# Single-residue edits to a minibinder against a bacterial GAF domain-containing protein

The target was a bacterial GAF domain-containing protein.

Target sequence: MQVPAFPPDEALRVKTLRELLILDTPPDARFDNLTRAAAAFFRVQIAVVSLIDVNRQWFKSACGLDAKETARDISFCGHAILQDDVFVIEDALLDERFFDNPLVSGEPNIRFYAGAPLKTSNGMNLGTLCLIDKHPGALLDFEIEMLSDMAKLVVQELERPMVEADVVVHV

Starting binder sequence: MTVEEIMERFYDSFRDLYGKGVPKKEILRELLLSSLQTLIQLGEEEERAEDKEAAQRKIDEVIKRLRDALIEKAEMFMAEEAAAQ

All structures and effects were computed, not measured, with each outcome taken from a comparison of predicted interfaces.

## 1. Design I63M

The first edit replaced Ile63, on binder helix 3, with methionine. The isoleucine lay against Arg36 of the target. Predicted binding was greatly reduced, and the starting design remained the current lead. Met63 still touched target Arg36 and also reached Ala37, so the contacts did not explain the loss. A compact, branched side chain may have fitted this site better than a long, flexible one.

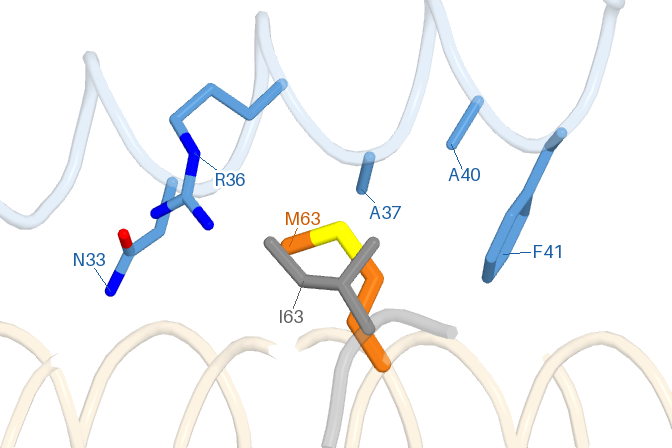
I63M near target Asn33, Arg36, Ala37, Ala40 and Phe41, with the old side chain in gray, the new one in orange and target residues in blue. Throughout, dashed lines are the polar contacts of just the one model drawn; some don't hold up in repeat predictions, and the text doesn't count them.

## 2. Design R29N

Arg29, on binder helix 2, rested against target Asp149 and formed a salt bridge with it. Changing it to asparagine was predicted to be deleterious, and the edit was dropped. Asn29 made a hydrogen bond to the same aspartate, but a short, neutral amide was probably a poor substitute for a positive charge beside this acidic residue.

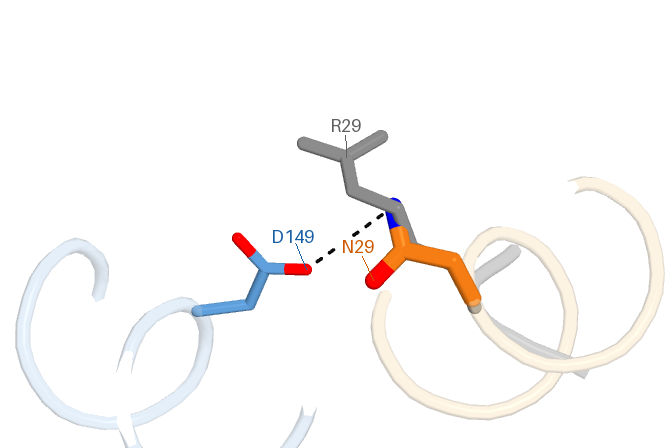
R29N beside target Asp149.

## 3. Design Q37K

Lysine was placed at position 37 of binder helix 2, where glutamine only grazed target Leu153. Predicted binding was essentially unchanged, so the current lead stood. Lys37 made fuller contact with the leucine, presumably through its hydrocarbon stem, but that contact alone appeared to bring little benefit.

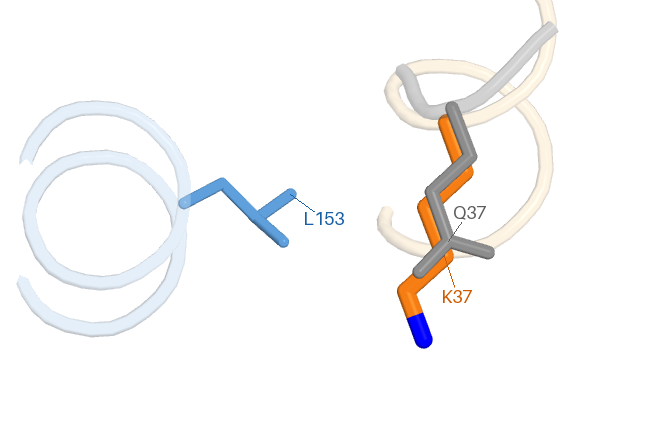
Q37K beside target Leu153.

## 4. Design Q37R

The same binder glutamine, with its marginal contact to target Leu153, was next changed to arginine. Predicted binding improved, and this design became the current lead. Arg37 lay against Leu153, as lysine had, so neither that contact nor positive charge alone accounted for the gain. The longer reach and flat guanidinium group of arginine may have covered the leucine more effectively.

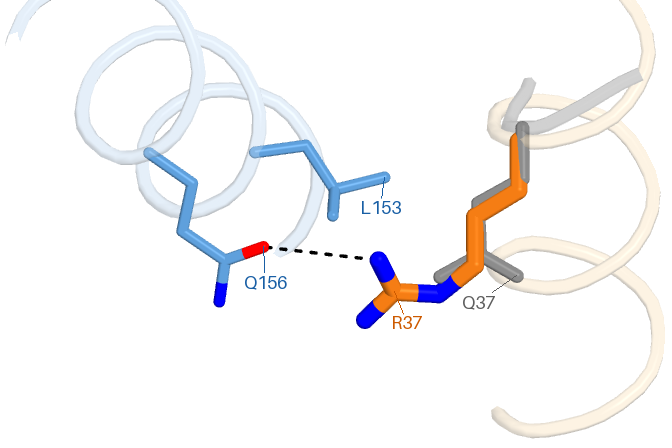
Q37R with target Leu153 and Gln156.

## 5. Design I63M on the Q37R background

Methionine again replaced binder Ile63, which contacted target Arg36, this time with Q37R present. By the model, the design was much less likely to bind than the current lead, and it was set aside. Met63 once more touched target Arg36 and Ala37. The repeated result suggested that the penalty arose at position 63 itself, whether binder position 37 held glutamine or arginine.

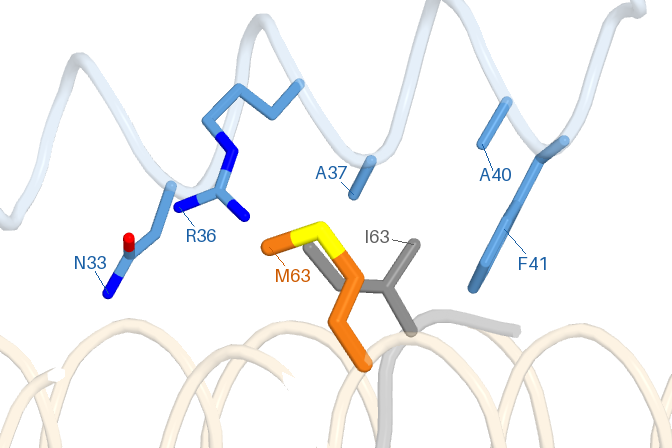
I63M with target Asn33, Arg36, Ala37, Ala40 and Phe41.

## 6. Design R37L

This edit exchanged binder Arg37, which leaned on target Leu153, for leucine. The predicted effect was negative, and arginine was retained. Leu37 scarcely reached Leu153, and binder Glu47 lost its hydrogen bond to the backbone of target Ala29. Although two leucines are chemically well matched, the new side chain was probably too short to bridge the gap.

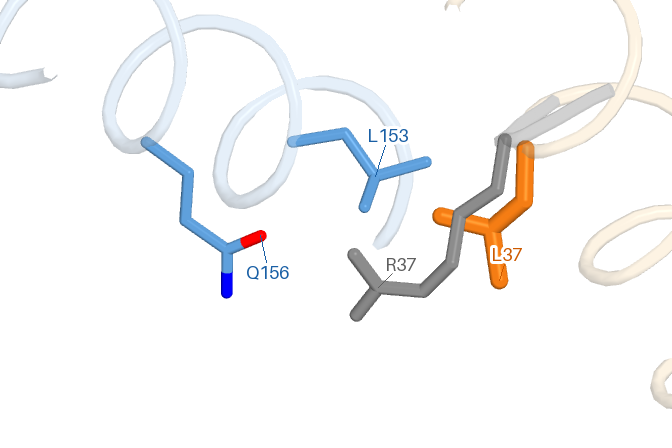
R37L with target Leu153 and Gln156.

## 7. Design I59Y

Ile59, on binder helix 3, sat against target Asn33 and was changed to tyrosine. The edit was expected to reduce affinity sharply and was not carried forward. Tyr59 contacted target Asn33 and Arg36 and formed a hydrogen bond to the Asn33 backbone. Elsewhere, however, binder Ile40 lost contact with target Arg30 and Glu157, binder Glu44 also parted from Arg30, and binder Arg67 came close to the like-charged target Arg43. The bulky ring may have shifted the binder, making local contacts at the expense of the wider fit.

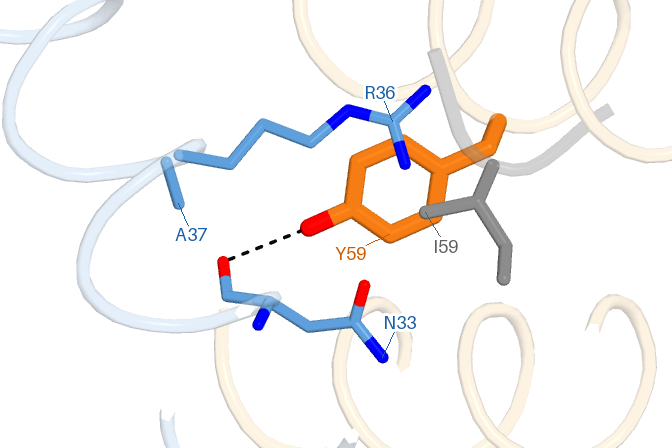
I59Y with target Asn33, Arg36 and Ala37.

## 8. Design R29V

Valine replaced binder Arg29, the salt-bridge partner of target Asp149. Predicted binding was reduced, leaving the current lead in place. Val29 only brushed target Met146 and Asp149. As with asparagine, the likely cause was the removal of a long, positively charged side chain from an acidic part of the target surface.

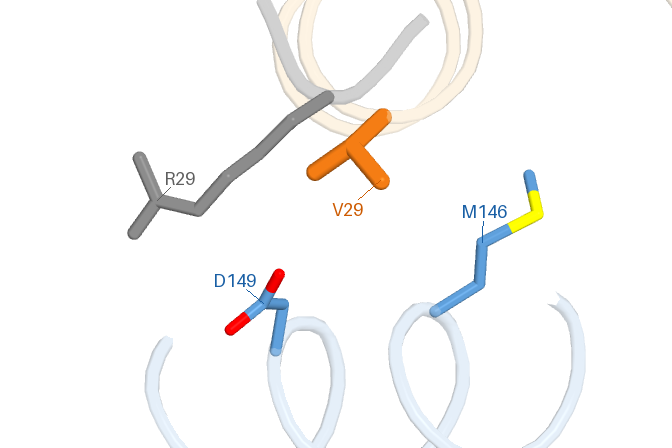
R29V with target Met146 and Asp149.

## 9. Design L39Q

Leu39, on binder helix 2, formed a backbone hydrogen bond to target Asn33. Its replacement with glutamine was predicted to be strongly deleterious, and leucine was kept. The hydrogen bond disappeared, and Gln39 made only glancing contact with Asn33. Because glutamine has the same backbone atoms, the effect was probably indirect: the leucine side chain may have held the helix in a position that allowed the bond.

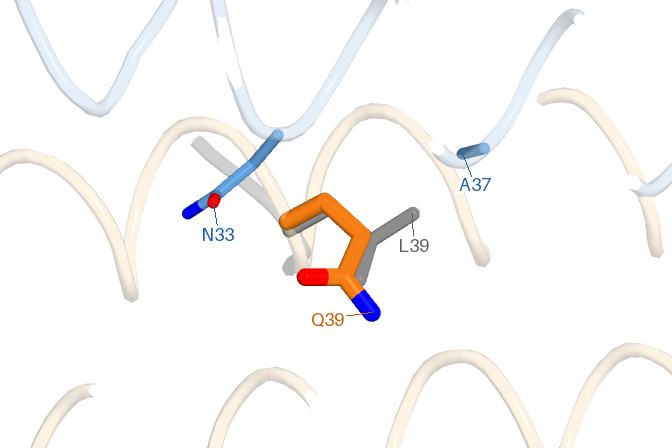
L39Q with target Asn33 and Ala37.

## 10. Design R29K

Binder Arg29, paired with target Asp149, was changed to lysine. The edit was predicted to be about neutral and was not adopted. Lys29 lay at the edge of contact with target Glu145 and Asp149, without a salt bridge. Taken with the asparagine and valine results, this suggested that a long, positive side chain near these acids mattered more than one particular ion pair.

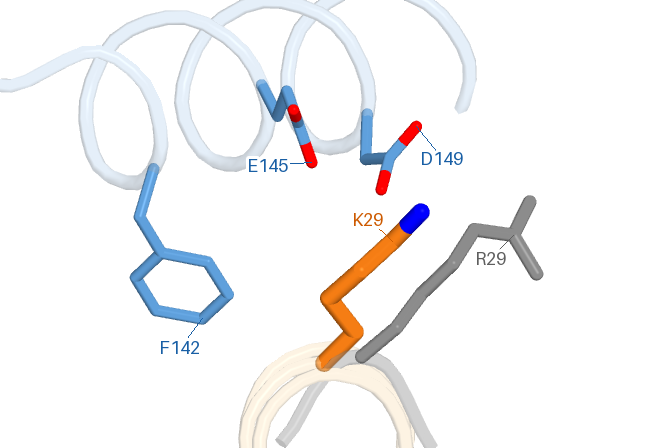
R29K with target Phe142, Glu145 and Asp149.

## 11. Design L39V

Valine took the place of binder Leu39, which had the backbone hydrogen bond to target Asn33. Predicted binding fell far below that of the current lead, and the edit was discarded. Val39 rested against Asn33 without the hydrogen bond, while binder Leu36 traded contact with target Leu34 for Phe41. Both a polar residue and a smaller hydrophobic one had now fared poorly here, implying that the size and shape of leucine helped to seat helix 2.

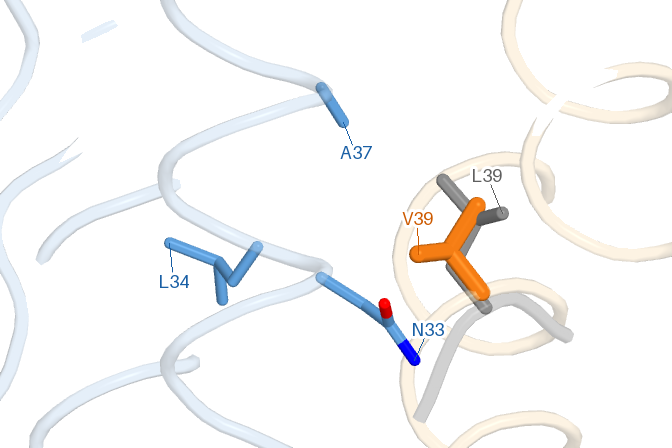
L39V with target Asn33, Leu34 and Ala37.

## 12. Design R37Y

Tyrosine was substituted for binder Arg37, which contacted target Leu153. The model rated this design less likely to bind, so arginine stayed. Tyr37 had no consistent contact with the target. Its rigid ring probably could not bend toward Leu153 as the long, flexible arginine did.

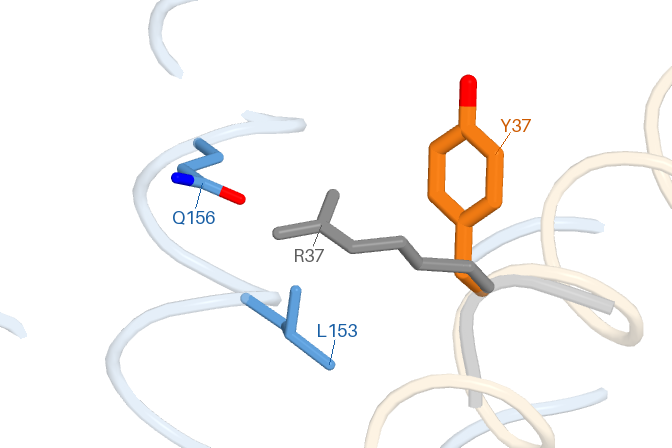
R37Y with target Leu153 and Gln156.

## 13. Design K24W

Lys24, on binder helix 2, had no persistent contact with the target and was changed to tryptophan. The edit was expected to enhance affinity, and the design, carrying Q37R and K24W, became the current lead. Trp24 settled against target Phe142, and binder Leu66 gained contact with target Phe41, although binder Lys25 lost its salt bridge to target Glu145. The large indole ring probably extended the hydrophobic interface enough to outweigh that loss.

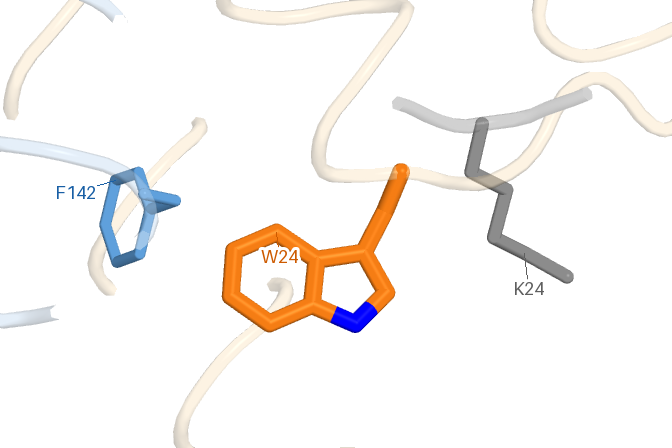
K24W beside target Phe142.

## 14. Design R67M

Methionine replaced Arg67 of binder helix 3, which lay across target Ala40 and Phe41. The predicted effect was positive, and R67M joined Q37R and K24W in the current lead. Met67 kept those contacts and added target Ala37. The surrounding packing also changed: binder Leu28 met target Met146, and binder Ile71 met target Phe41, whereas binder Leu32 and Leu66 left Phe41 and binder Ile59 left target Asn33. An uncharged side chain likely suited this nonpolar patch better, and it may also have avoided repulsion from target Arg43.

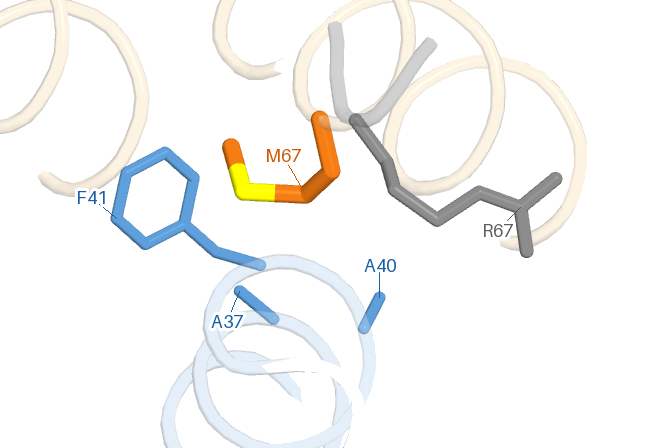
R67M with target Ala37, Ala40 and Phe41.

## 15. Design L36M

Leu36, on binder helix 2, was nestled among target Leu34, Met150 and Leu153. With methionine in its place, predicted binding was much the same, and the current lead was retained. Met36 preserved those contacts and reached target Ala37, while binder Arg29 gained contact with target Glu145. This hydrophobic site appeared to accept either of these similarly sized side chains, with no clear benefit from the added contacts.

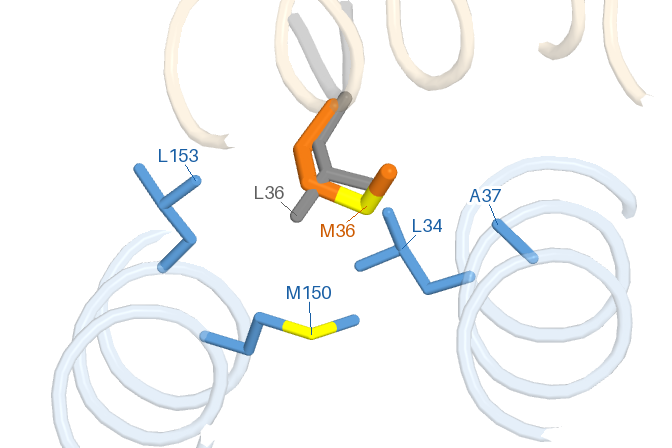
L36M with target Leu34, Ala37, Met150 and Leu153.

## Final design and what the predictions favored

The best design was design 14, which combined K24W, Q37R and R67M. Its predicted binding was greatly improved over the starting design, and its interface was modelled with confidence.

Final binder sequence: MTVEEIMERFYDSFRDLYGKGVPWKEILRELLLSSLRTLIQLGEEEERAEDKEAAQRKIDEVIKRLMDALIEKAEMFMAEEAAAQ

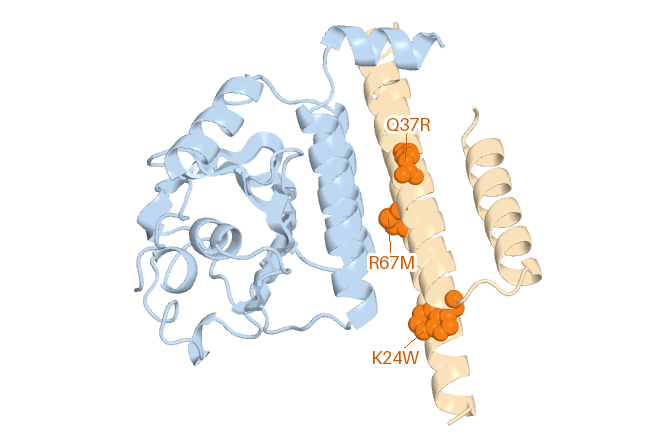
The final complex, with the target in pale blue, the binder in pale orange and the side chains from K24W, Q37R and R67M as orange spheres.

The predictions favored a binder that covered the target's nonpolar surface with helices 2 and 3. On helix 2, binder Leu28, Leu32, Leu36 and Ile40 together covered target Leu34, Phe142, Met146, Met150 and Leu153, and position 36 accepted either leucine or methionine. A large aromatic residue, tryptophan, was preferred to lysine at binder position 24, facing target Phe142. On helix 3, nonpolar methionine was preferred to arginine at position 67, where it joined binder Leu70 and Ile71 around target Phe41.

Long, charged side chains were favored beside this surface. Binder position 29 called for arginine or lysine near target Glu145 and Asp149, and position 37 did best with arginine reaching target Leu153. Binder Glu44, Asp60 and Glu75 formed salt bridges with target Arg160, Arg36 and Arg43, respectively, although no edit tested them.

The largest predicted penalties came near target Asn33 and Arg36, where the model favored keeping binder Leu39, Ile59 and Ile63. The edits to avoid most were glutamine or valine at binder position 39, tyrosine at 59 and methionine at 63, even where they added local contacts. Short, uncharged residues at position 29 and leucine or tyrosine at 37 carried smaller but clear predicted costs.